A glutamate at the end of a strand, followed by a tryptophan and an aspartate, marks this site on a WD repeat containing protein from Fusarium. Around it, strands, loops and a little helix present a mixture of acidic, basic and uncharged side chains.

The target sequence is: MDIAGVLDVEELEKDGIELIVTTETQKTGWKINKSPATVDDLSILRLQLTKPPVNRIDLRTPLETTVTAKNSRGVRIQDALDAIYKAYKNTPDEDLEEPYLAGFEWDSQESWTELVVHLRTTPASN

The binder is a 63-residue minibinder with three helices, and it starts as: HLSIDEFERRVFEALQDPAYRRQLNAALDEAVARGALPPPGSPGSREAREVFRARFSLRYLEQ

Computed backbone of the complex, before any changes:
């Protein structure tokens, strides 16, 4: 447990705490190899990624890459997208079959400490 | 009938619902226990799990 109710992600399993991913992550219109500044609605970037907020989360992509987003005040949507972008910024469009972020899934049967990144071929906008 | 895009959107929205997640996870656990799916983390588990989840979601949303 940390400041402002921000949880240590390593304690979720012990405490039986399930995460809910913020629904705005489903409608970013964002391609993972482009800056997070290109999302359809910049105001969502300051929102917490999960409820309750966590200080760290791993993000596993379908391309078998895992990245980590950290923020002691709670991982924000911006932090997650920044971490993904850092891994994919140099990947050209022709190498990405599904370039658009569809959303994140918390699945405790896979991991308590990571989110599964879902991608799609078309933008998920409003 | 729903378009493919709308079906995928509804499945993804359902995945964020704790009640849906519990039902899906219970079905997956039962399938692993009876040997119909490989255990989580084993070779081939991710693809088999995706197929199972798609079938589960189709049935769930068509009720």
């Amino acid at each position: 447990m940390d400041i402002a109710g921000v949880l240590d992600v390593e304690e979720l399993e012990k405490d039986g705490i399930e995460l809910i991913v913020t629904t705005e992550t489903q409608k970013t219109g964002w391609k993972i190899n482009k800056s997070p500044a290109t999302v359809d609605d910049l105001s969502i970037l300051r929102l917490q990624l999960t409820k309750p907020p966590v200080n760290r989360i791993d993000l596993r992509t379908p391309l078998e890459t895992t990245v980590t987003a950290k923020n002691s005040r709670g991982v924000r949507i911006q932090d997650a997208l920044d971490a993904i972008y850092k891994a994919y910024k140099n990947t050209p469009d022709e190498d990405l079959e599904e370039p658009y972020l569809a959303g994140f899934e918390w699945d405790s049967q896979e991991s308590w400490t990571e989110l599964v990144v879902h991608l799609r071929t078309t933008p998920a906008s409003n | 009938h729903l378009s493919i895009d709308e079906f995928e959107r509804r499945v993804f929205e359902a995945l964020q619902d704790p009640a849906y997640r519990r039902q899906l996870n219970a079905a997956l656990d039962e399938a692993v226990a009876r040997g119909a799916l490989p255990p989580p983390g084993s070779p081939g588990s991710r693809e088999a799990r995706e197929v199972f989840r798609a079938r589960f979601s189709l049935r769930y949303l068509e009720q």

Every structure and every effect on binding described here comes from a computer prediction of the interface, and none has been measured. Each round makes one change to the reference, the best design up to that point. The starting design serves first, although the calculation cannot place it on the target with confidence.

## Round 1: position 11

Val11→Arg, in the binder's first helix, improves predicted binding and becomes the reference. The valine has no reliable pose from which to read contacts, and the arginine makes no consistent contact at this stage. A positive charge may suit so acidic a site, but the contacts do not explain the gain.

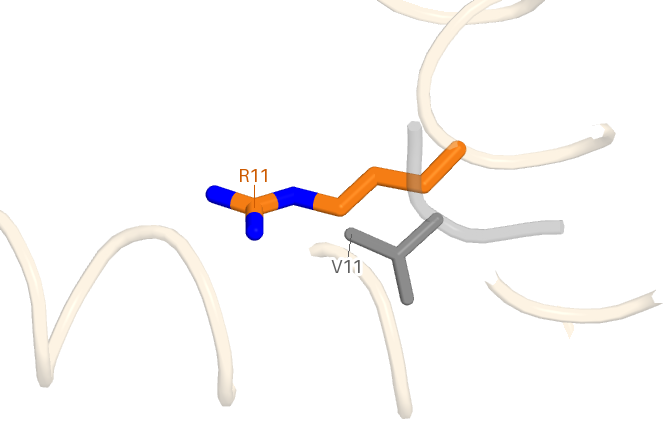
Val11→Arg has no target residue near enough to draw; in these close-ups the old side chain is gray, the new one orange and target residues blue. Here and below, any dashes link polar atoms that lie close in one sampled model; the description keeps to bonds found in a majority of the models.

## Round 2: position 53

With Arg53→Glu, in the third helix, predicted binding is much weaker. The arginine forms salt bridges with the target's Glu105 and Asp107, whereas the glutamate variant has no dependable pose. Losing the positive charge that pairs with these carboxylates is the likely cause, perhaps compounded by repulsion. Arg53 stays.

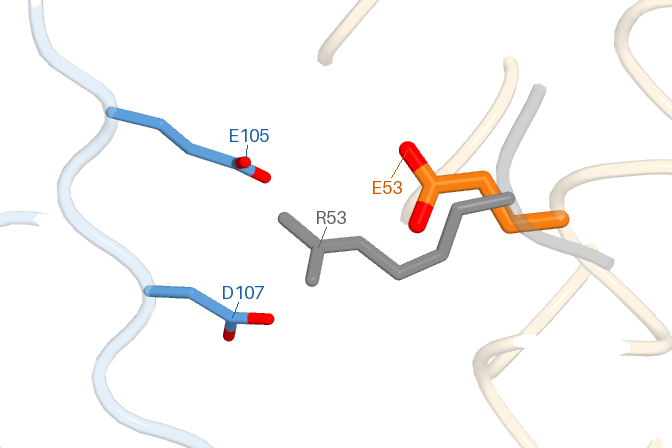
Arg53→Glu is shown with the target's Glu105 and Asp107.

## Round 3: position 8

Glu8→Phe, in the first helix, is favored by the calculation and is carried forward. The glutamate makes a salt bridge with the target's Arg120; the phenylalanine instead lies against both Arg120 and Ala102. Elsewhere, binder Asp5 gains a hydrogen bond to target Ser125, and binder Arg53 now rests against Glu105.

An arginine offers a hydrocarbon stem and a flat face as well as a charge. Covering that surface and the nearby alanine with a ring is apparently worth more than an ion pair that must compete with water.

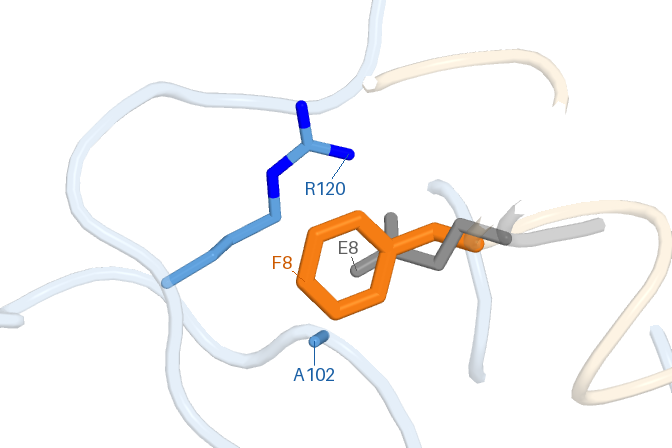
Glu8→Phe is shown beside Ala102 and Arg120 of the target.

## Round 4: position 18

Predicted binding is stronger with Pro18→Met, in the second helix, and the reference takes on this change. The proline has no lasting contact, while the methionine lies against the target's own residue 18, a glutamate. Binder Gln16 shifts its packing from target Ile20 and Val21 to Thr23, and both Ser45 and the Gly41 backbone of the binder gain hydrogen bonds to target Glu110. The benefit could come from the longer side chain's reach or from the wider adjustment that accompanies removing a rigid proline.

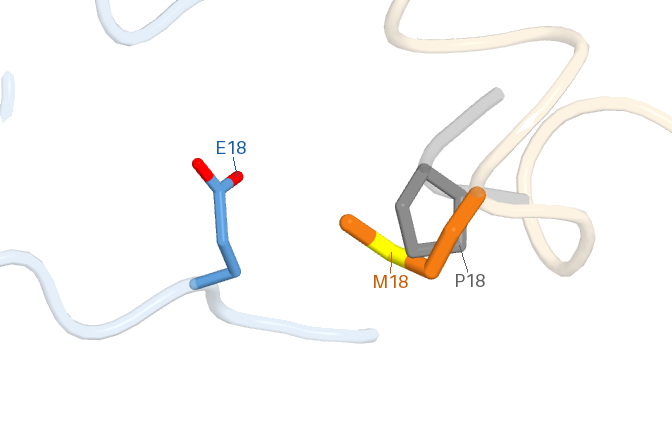
Pro18→Met appears with the target's Glu18.

## Round 5: position 11

Arg11→Lys is predicted to impair binding, so the arginine is kept. In the present reference, Arg11 does form a salt bridge with target Glu105. Lysine preserves it and adds contact with target His118, and binder Asp5 picks up a hydrogen bond to the Ser125 backbone, but binder Arg49 no longer packs against Glu110. Charge alone seems insufficient: arginine's broad guanidinium group may hold the carboxylate in a better geometry.

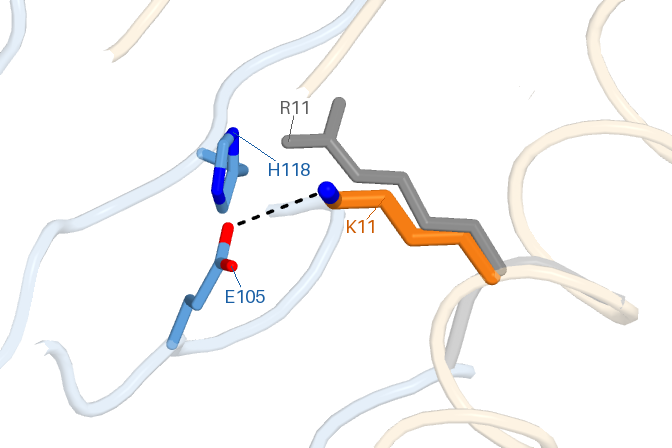
Arg11→Lys is drawn with target residues Glu105 and His118.

## Round 6: position 15

Leu15→Asn, in the first helix, greatly reduces predicted binding and is dropped. The leucine lies against target Glu105. Asparagine does too, and adds a hydrogen bond to the backbone of target Trp106. Other contacts rearrange: the binder gains some at Ile20 and the Ser125 backbone, but loses Gln16 against Thr23, the Gly41 hydrogen bond to Glu110 and the Arg49 salt bridge to Asp107. A bulky nonpolar side chain probably seats the helix here in a way that a new hydrogen bond cannot replace.

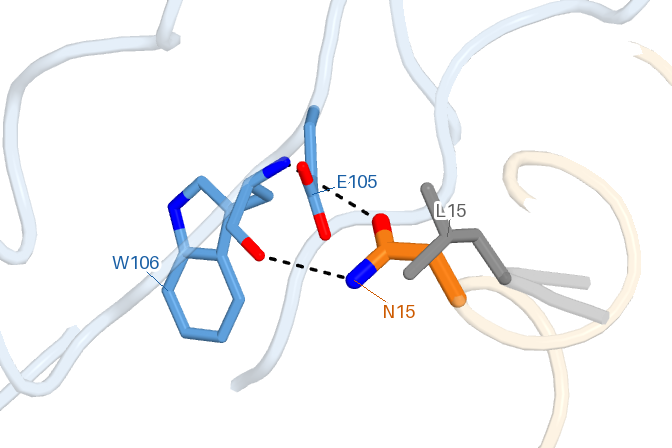
Leu15→Asn is shown next to the target's Glu105 and Trp106.

## Round 7: position 21

The calculation strongly disfavors Arg21→Phe, in the second helix. The arginine makes a salt bridge with target Glu18 and a hydrogen bond to the backbone of target Leu19. A phenyl ring can supply neither, which plausibly explains why the variant cannot be placed reliably. The reference keeps Arg21.

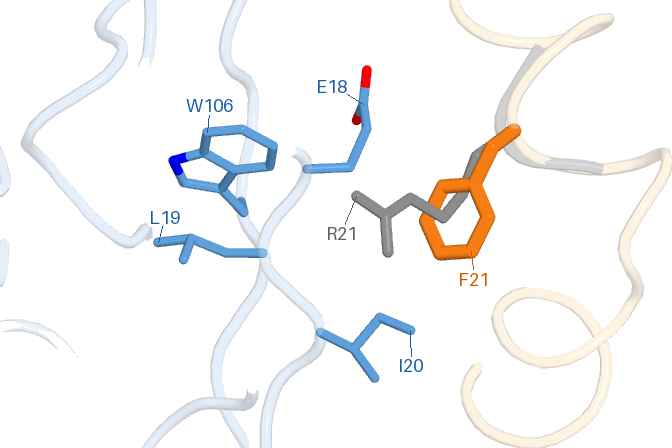
Arg21→Phe, with the variant laid onto the earlier design's pose, is shown among target Glu18, Leu19, Ile20 and Trp106.

## Round 8: position 50

For Glu50→Arg, in the third helix, predicted binding is far weaker, and the change is set aside. The glutamate sits close to the like charge of target Glu105, so reversing it looks attractive on paper. Yet the arginine finds no stable partner, and binder Arg49 loses its packing against Glu110. The contacts hardly account for so large a loss. One possibility is that Glu50 helps organize the binder's neighboring arginines at 46, 49 and 53.

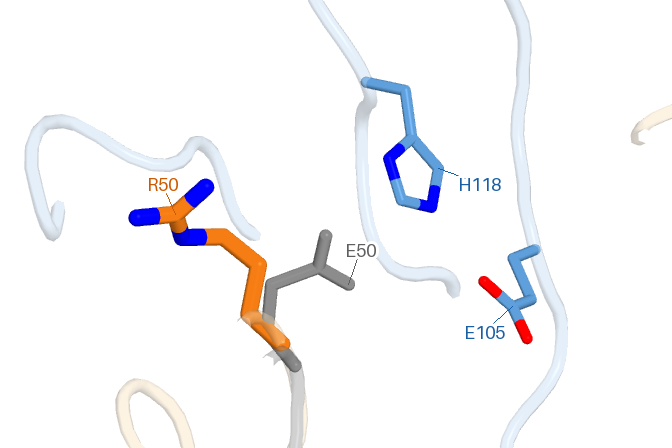
Glu50→Arg is drawn with Glu105 and His118 of the target.

## Round 9: position 25

Asn25→Glu, in the second helix, sharply reduces predicted binding. The asparagine rests against target Gln109 and hydrogen-bonds to it through the binder's backbone; with glutamate, the pose becomes uncertain. Gln109 lies between Asp107 and Glu110, so an added negative charge may be unwelcome on this loop. Asn25 is retained.

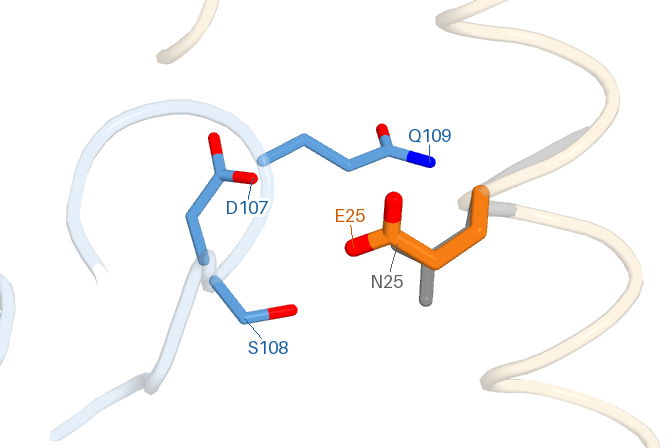
Asn25→Glu, superposed on the earlier design's pose, appears with target Asp107, Ser108 and Gln109.

## Round 10: position 46

Arg46→Tyr, in the third helix, is predicted to impair binding severely and is not adopted. The arginine forms salt bridges with target Glu110 and Glu114 and packs against Glu110 and Arg60, despite sharing the latter's charge. Tyrosine packs against Arg60 and Val116 and hydrogen-bonds to the Arg60 backbone, but the salt bridges go, as does the contact between binder Met18 and target Glu18. Pairing with the glutamates seems to outweigh both the nearby like charge and anything the ring adds.

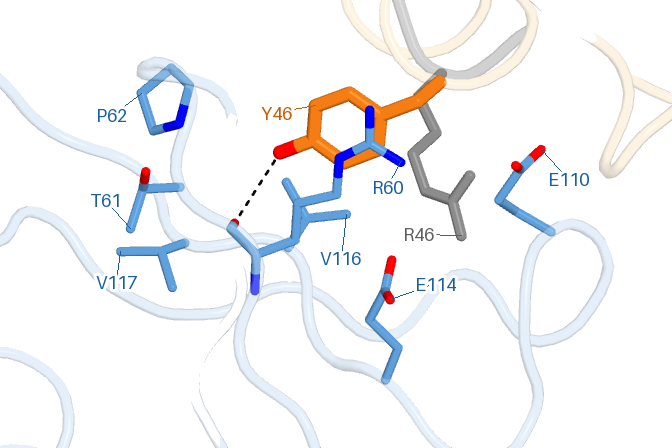
Arg46→Tyr is shown with target residues including Arg60, Glu110, Glu114 and Val116.

## Round 11: position 57

Predicted binding is improved by Ser57→Ala, in the third helix, and this design becomes the reference. Neither side chain makes a persistent contact with the target, so the interface offers no direct explanation. Alanine favors helices more than serine does and may steady the one that carries Arg46, Arg49 and Arg53.

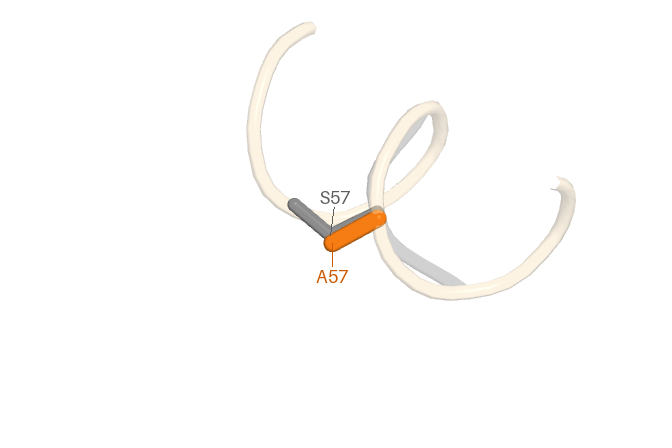
Ser57→Ala is shown alone, as no target residue is close enough to draw.

## Round 12: position 16

Gln16→Arg, in the loop after the first helix, leaves predicted binding much weaker. The glutamine hydrogen-bonds to the backbone of target Val21 and lies against Thr23, while the arginine variant has no trustworthy pose. These partners are uncharged, and a compact neutral amide probably fits them better than a longer, charged group. Gln16 remains.

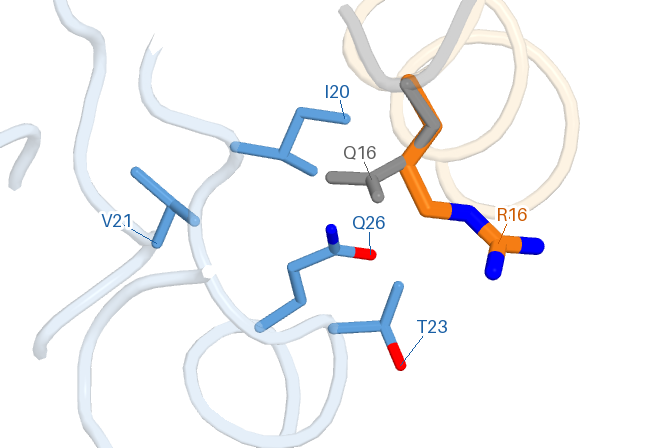
Gln16→Arg, overlaid on the earlier design's pose, is drawn with target Ile20, Val21, Thr23 and Gln26.

## Round 13: position 12

Phe12→Asn, in the first helix, is heavily disfavored by the calculation and is discarded. The phenylalanine nestles against target Gln26, Ala102, Gly103 and His118. Alanine and glycine leave room for a ring to approach the strand closely. A small polar asparagine presumably leaves that space poorly filled, and the variant loses a well-defined placement.

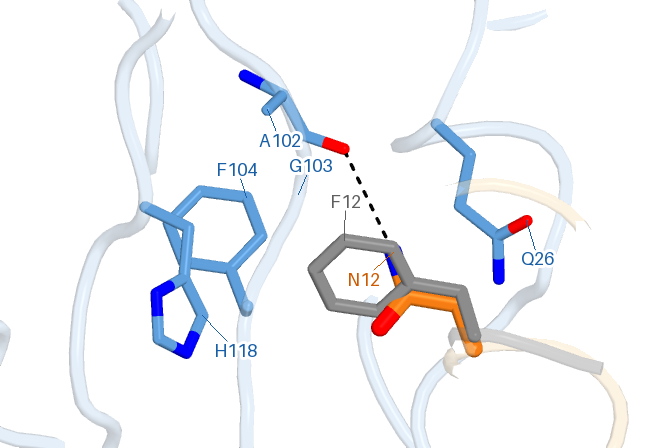
Phe12→Asn sits among the target's Gln26, Ala102, Gly103, Phe104 and His118.

## Round 14: position 1

With His1→Gln, predicted binding is essentially unchanged, and the reference keeps its histidine. Neither residue engages the target consistently from the binder's N-terminus, so there is little to gain or lose.

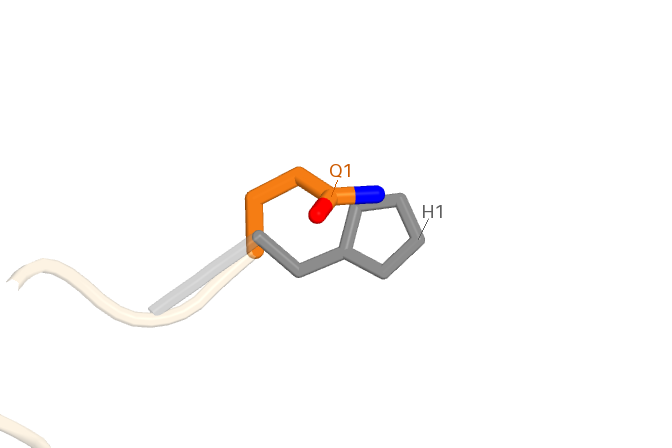
His1→Gln has no target residue within drawing distance.

## Round 15: position 53

Arg53→Met greatly weakens predicted binding and is rejected. By now the arginine both packs against target Glu105 and forms salt bridges with Glu105 and Asp107. Methionine keeps a long, flexible side chain without the charge, and no reliable pose survives. Since it brings no repulsion, this suggests that the missing salt bridges could alone account for round 2.

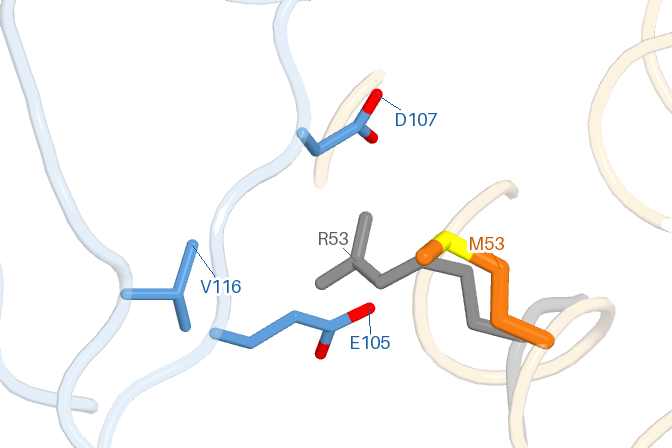
Arg53→Met is shown with target Glu105, Asp107 and Val116.

## Round 16: position 53

Predicted binding is also much reduced with Arg53→Tyr, so Arg53 stays. Tyrosine offers a flat surface and a hydrogen-bonding hydroxyl in place of the arginine's contacts with Glu105 and Asp107, but the complex again cannot be modelled with confidence. The acidic, aliphatic and aromatic replacements all lack a positive charge, which appears to be what this pair of acids requires.

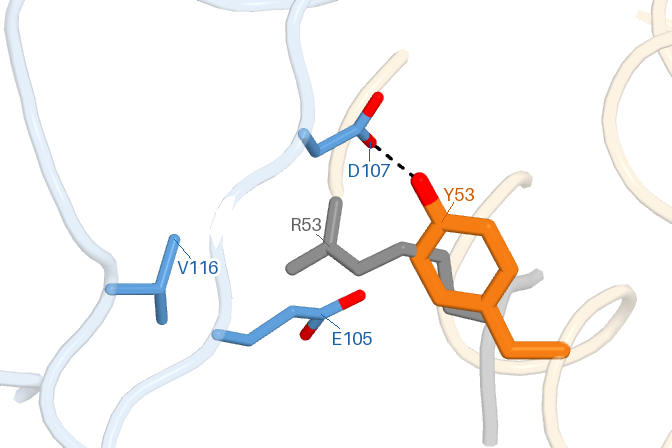
Arg53→Tyr is drawn beside Glu105, Asp107 and Val116 of the target.

## Round 17: position 8

Phe8→Glu, a return to the starting residue, is strongly disfavored by the calculation, and Phe8 is kept. The salt bridge with target Arg120 comes back, but the ring's packing against Ala102 and Arg120 disappears. The binder also loses the Asp5 hydrogen bond to Ser125 and the packing of Arg49 against Glu110. This supports the reading of round 3, that covering this patch matters more than pairing with its charge.

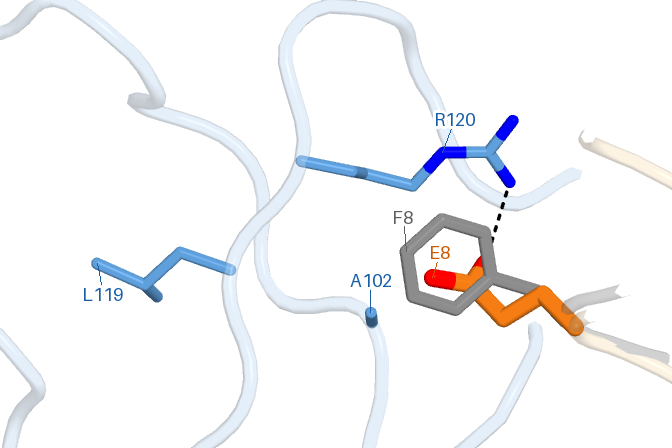
Phe8→Glu appears with the target's Ala102, Leu119 and Arg120.

## Round 18: position 15

Leu15→Ala reduces predicted binding, though less drastically than asparagine, and is not kept. Where leucine rests against target Glu105, alanine only grazes it. Binder Arg53 also loses its packing on Glu105, and binder Gln16 slips from Thr23 back to Ile20 and Val21. Together, the replacements suggest that this position needs nonpolar bulk, and that a polar group costs more than simple shortening.

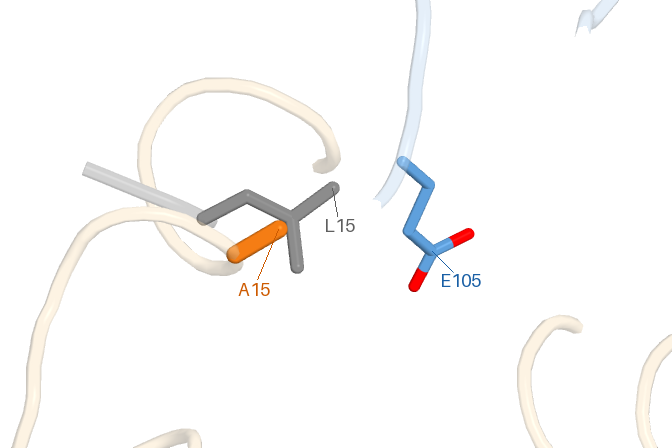
Leu15→Ala is shown against the target's Glu105.

## The resulting design

The best design overall is the reference from round 11, carrying Glu8→Phe/Val11→Arg/Pro18→Met/Ser57→Ala. Its predicted binding is far stronger than that of the start, and its interface is modelled with confidence.

Its sequence is: HLSIDEFFRRRFEALQDMAYRRQLNAALDEAVARGALPPPGSPGSREAREVFRARFALRYLEQ

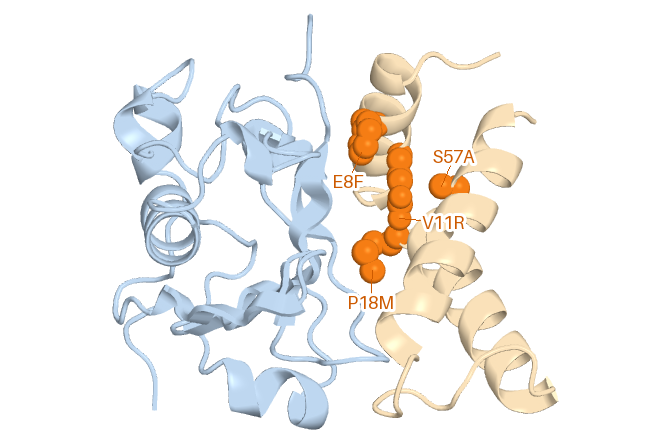
The whole final complex shows the target in pale blue and the binder in pale orange, with side chains that differ from the start as orange spheres.

## What this target wants

The predictions favor arginines facing the target's acids: binder Arg11 at Glu105, Arg53 at Glu105 and Asp107, Arg46 at Glu110 and Glu114, and Arg21 at Glu18. Binder Arg49 and Asp5 add salt bridges, to Asp107 and Glu110 and to Arg120 respectively, though neither is tested by substitution.

They also favor substantial nonpolar side chains: binder Phe8 over Ala102 and Arg120, Phe12 over Ala102, Gly103 and His118, Leu15 against Glu105, and Met18 against Glu18. Neutral amides suit binder positions 16 and 25, and alanine is preferred to serine at 57, away from the contacts.

The changes to avoid, according to the calculation, are removing those arginines, even for lysine at 11, and making positions 8, 12 or 15 smaller or polar. Nor do the predictions reward charge matching everywhere: arginine is disfavored at 16 and 50, and at 8 a ring does better than a salt bridge.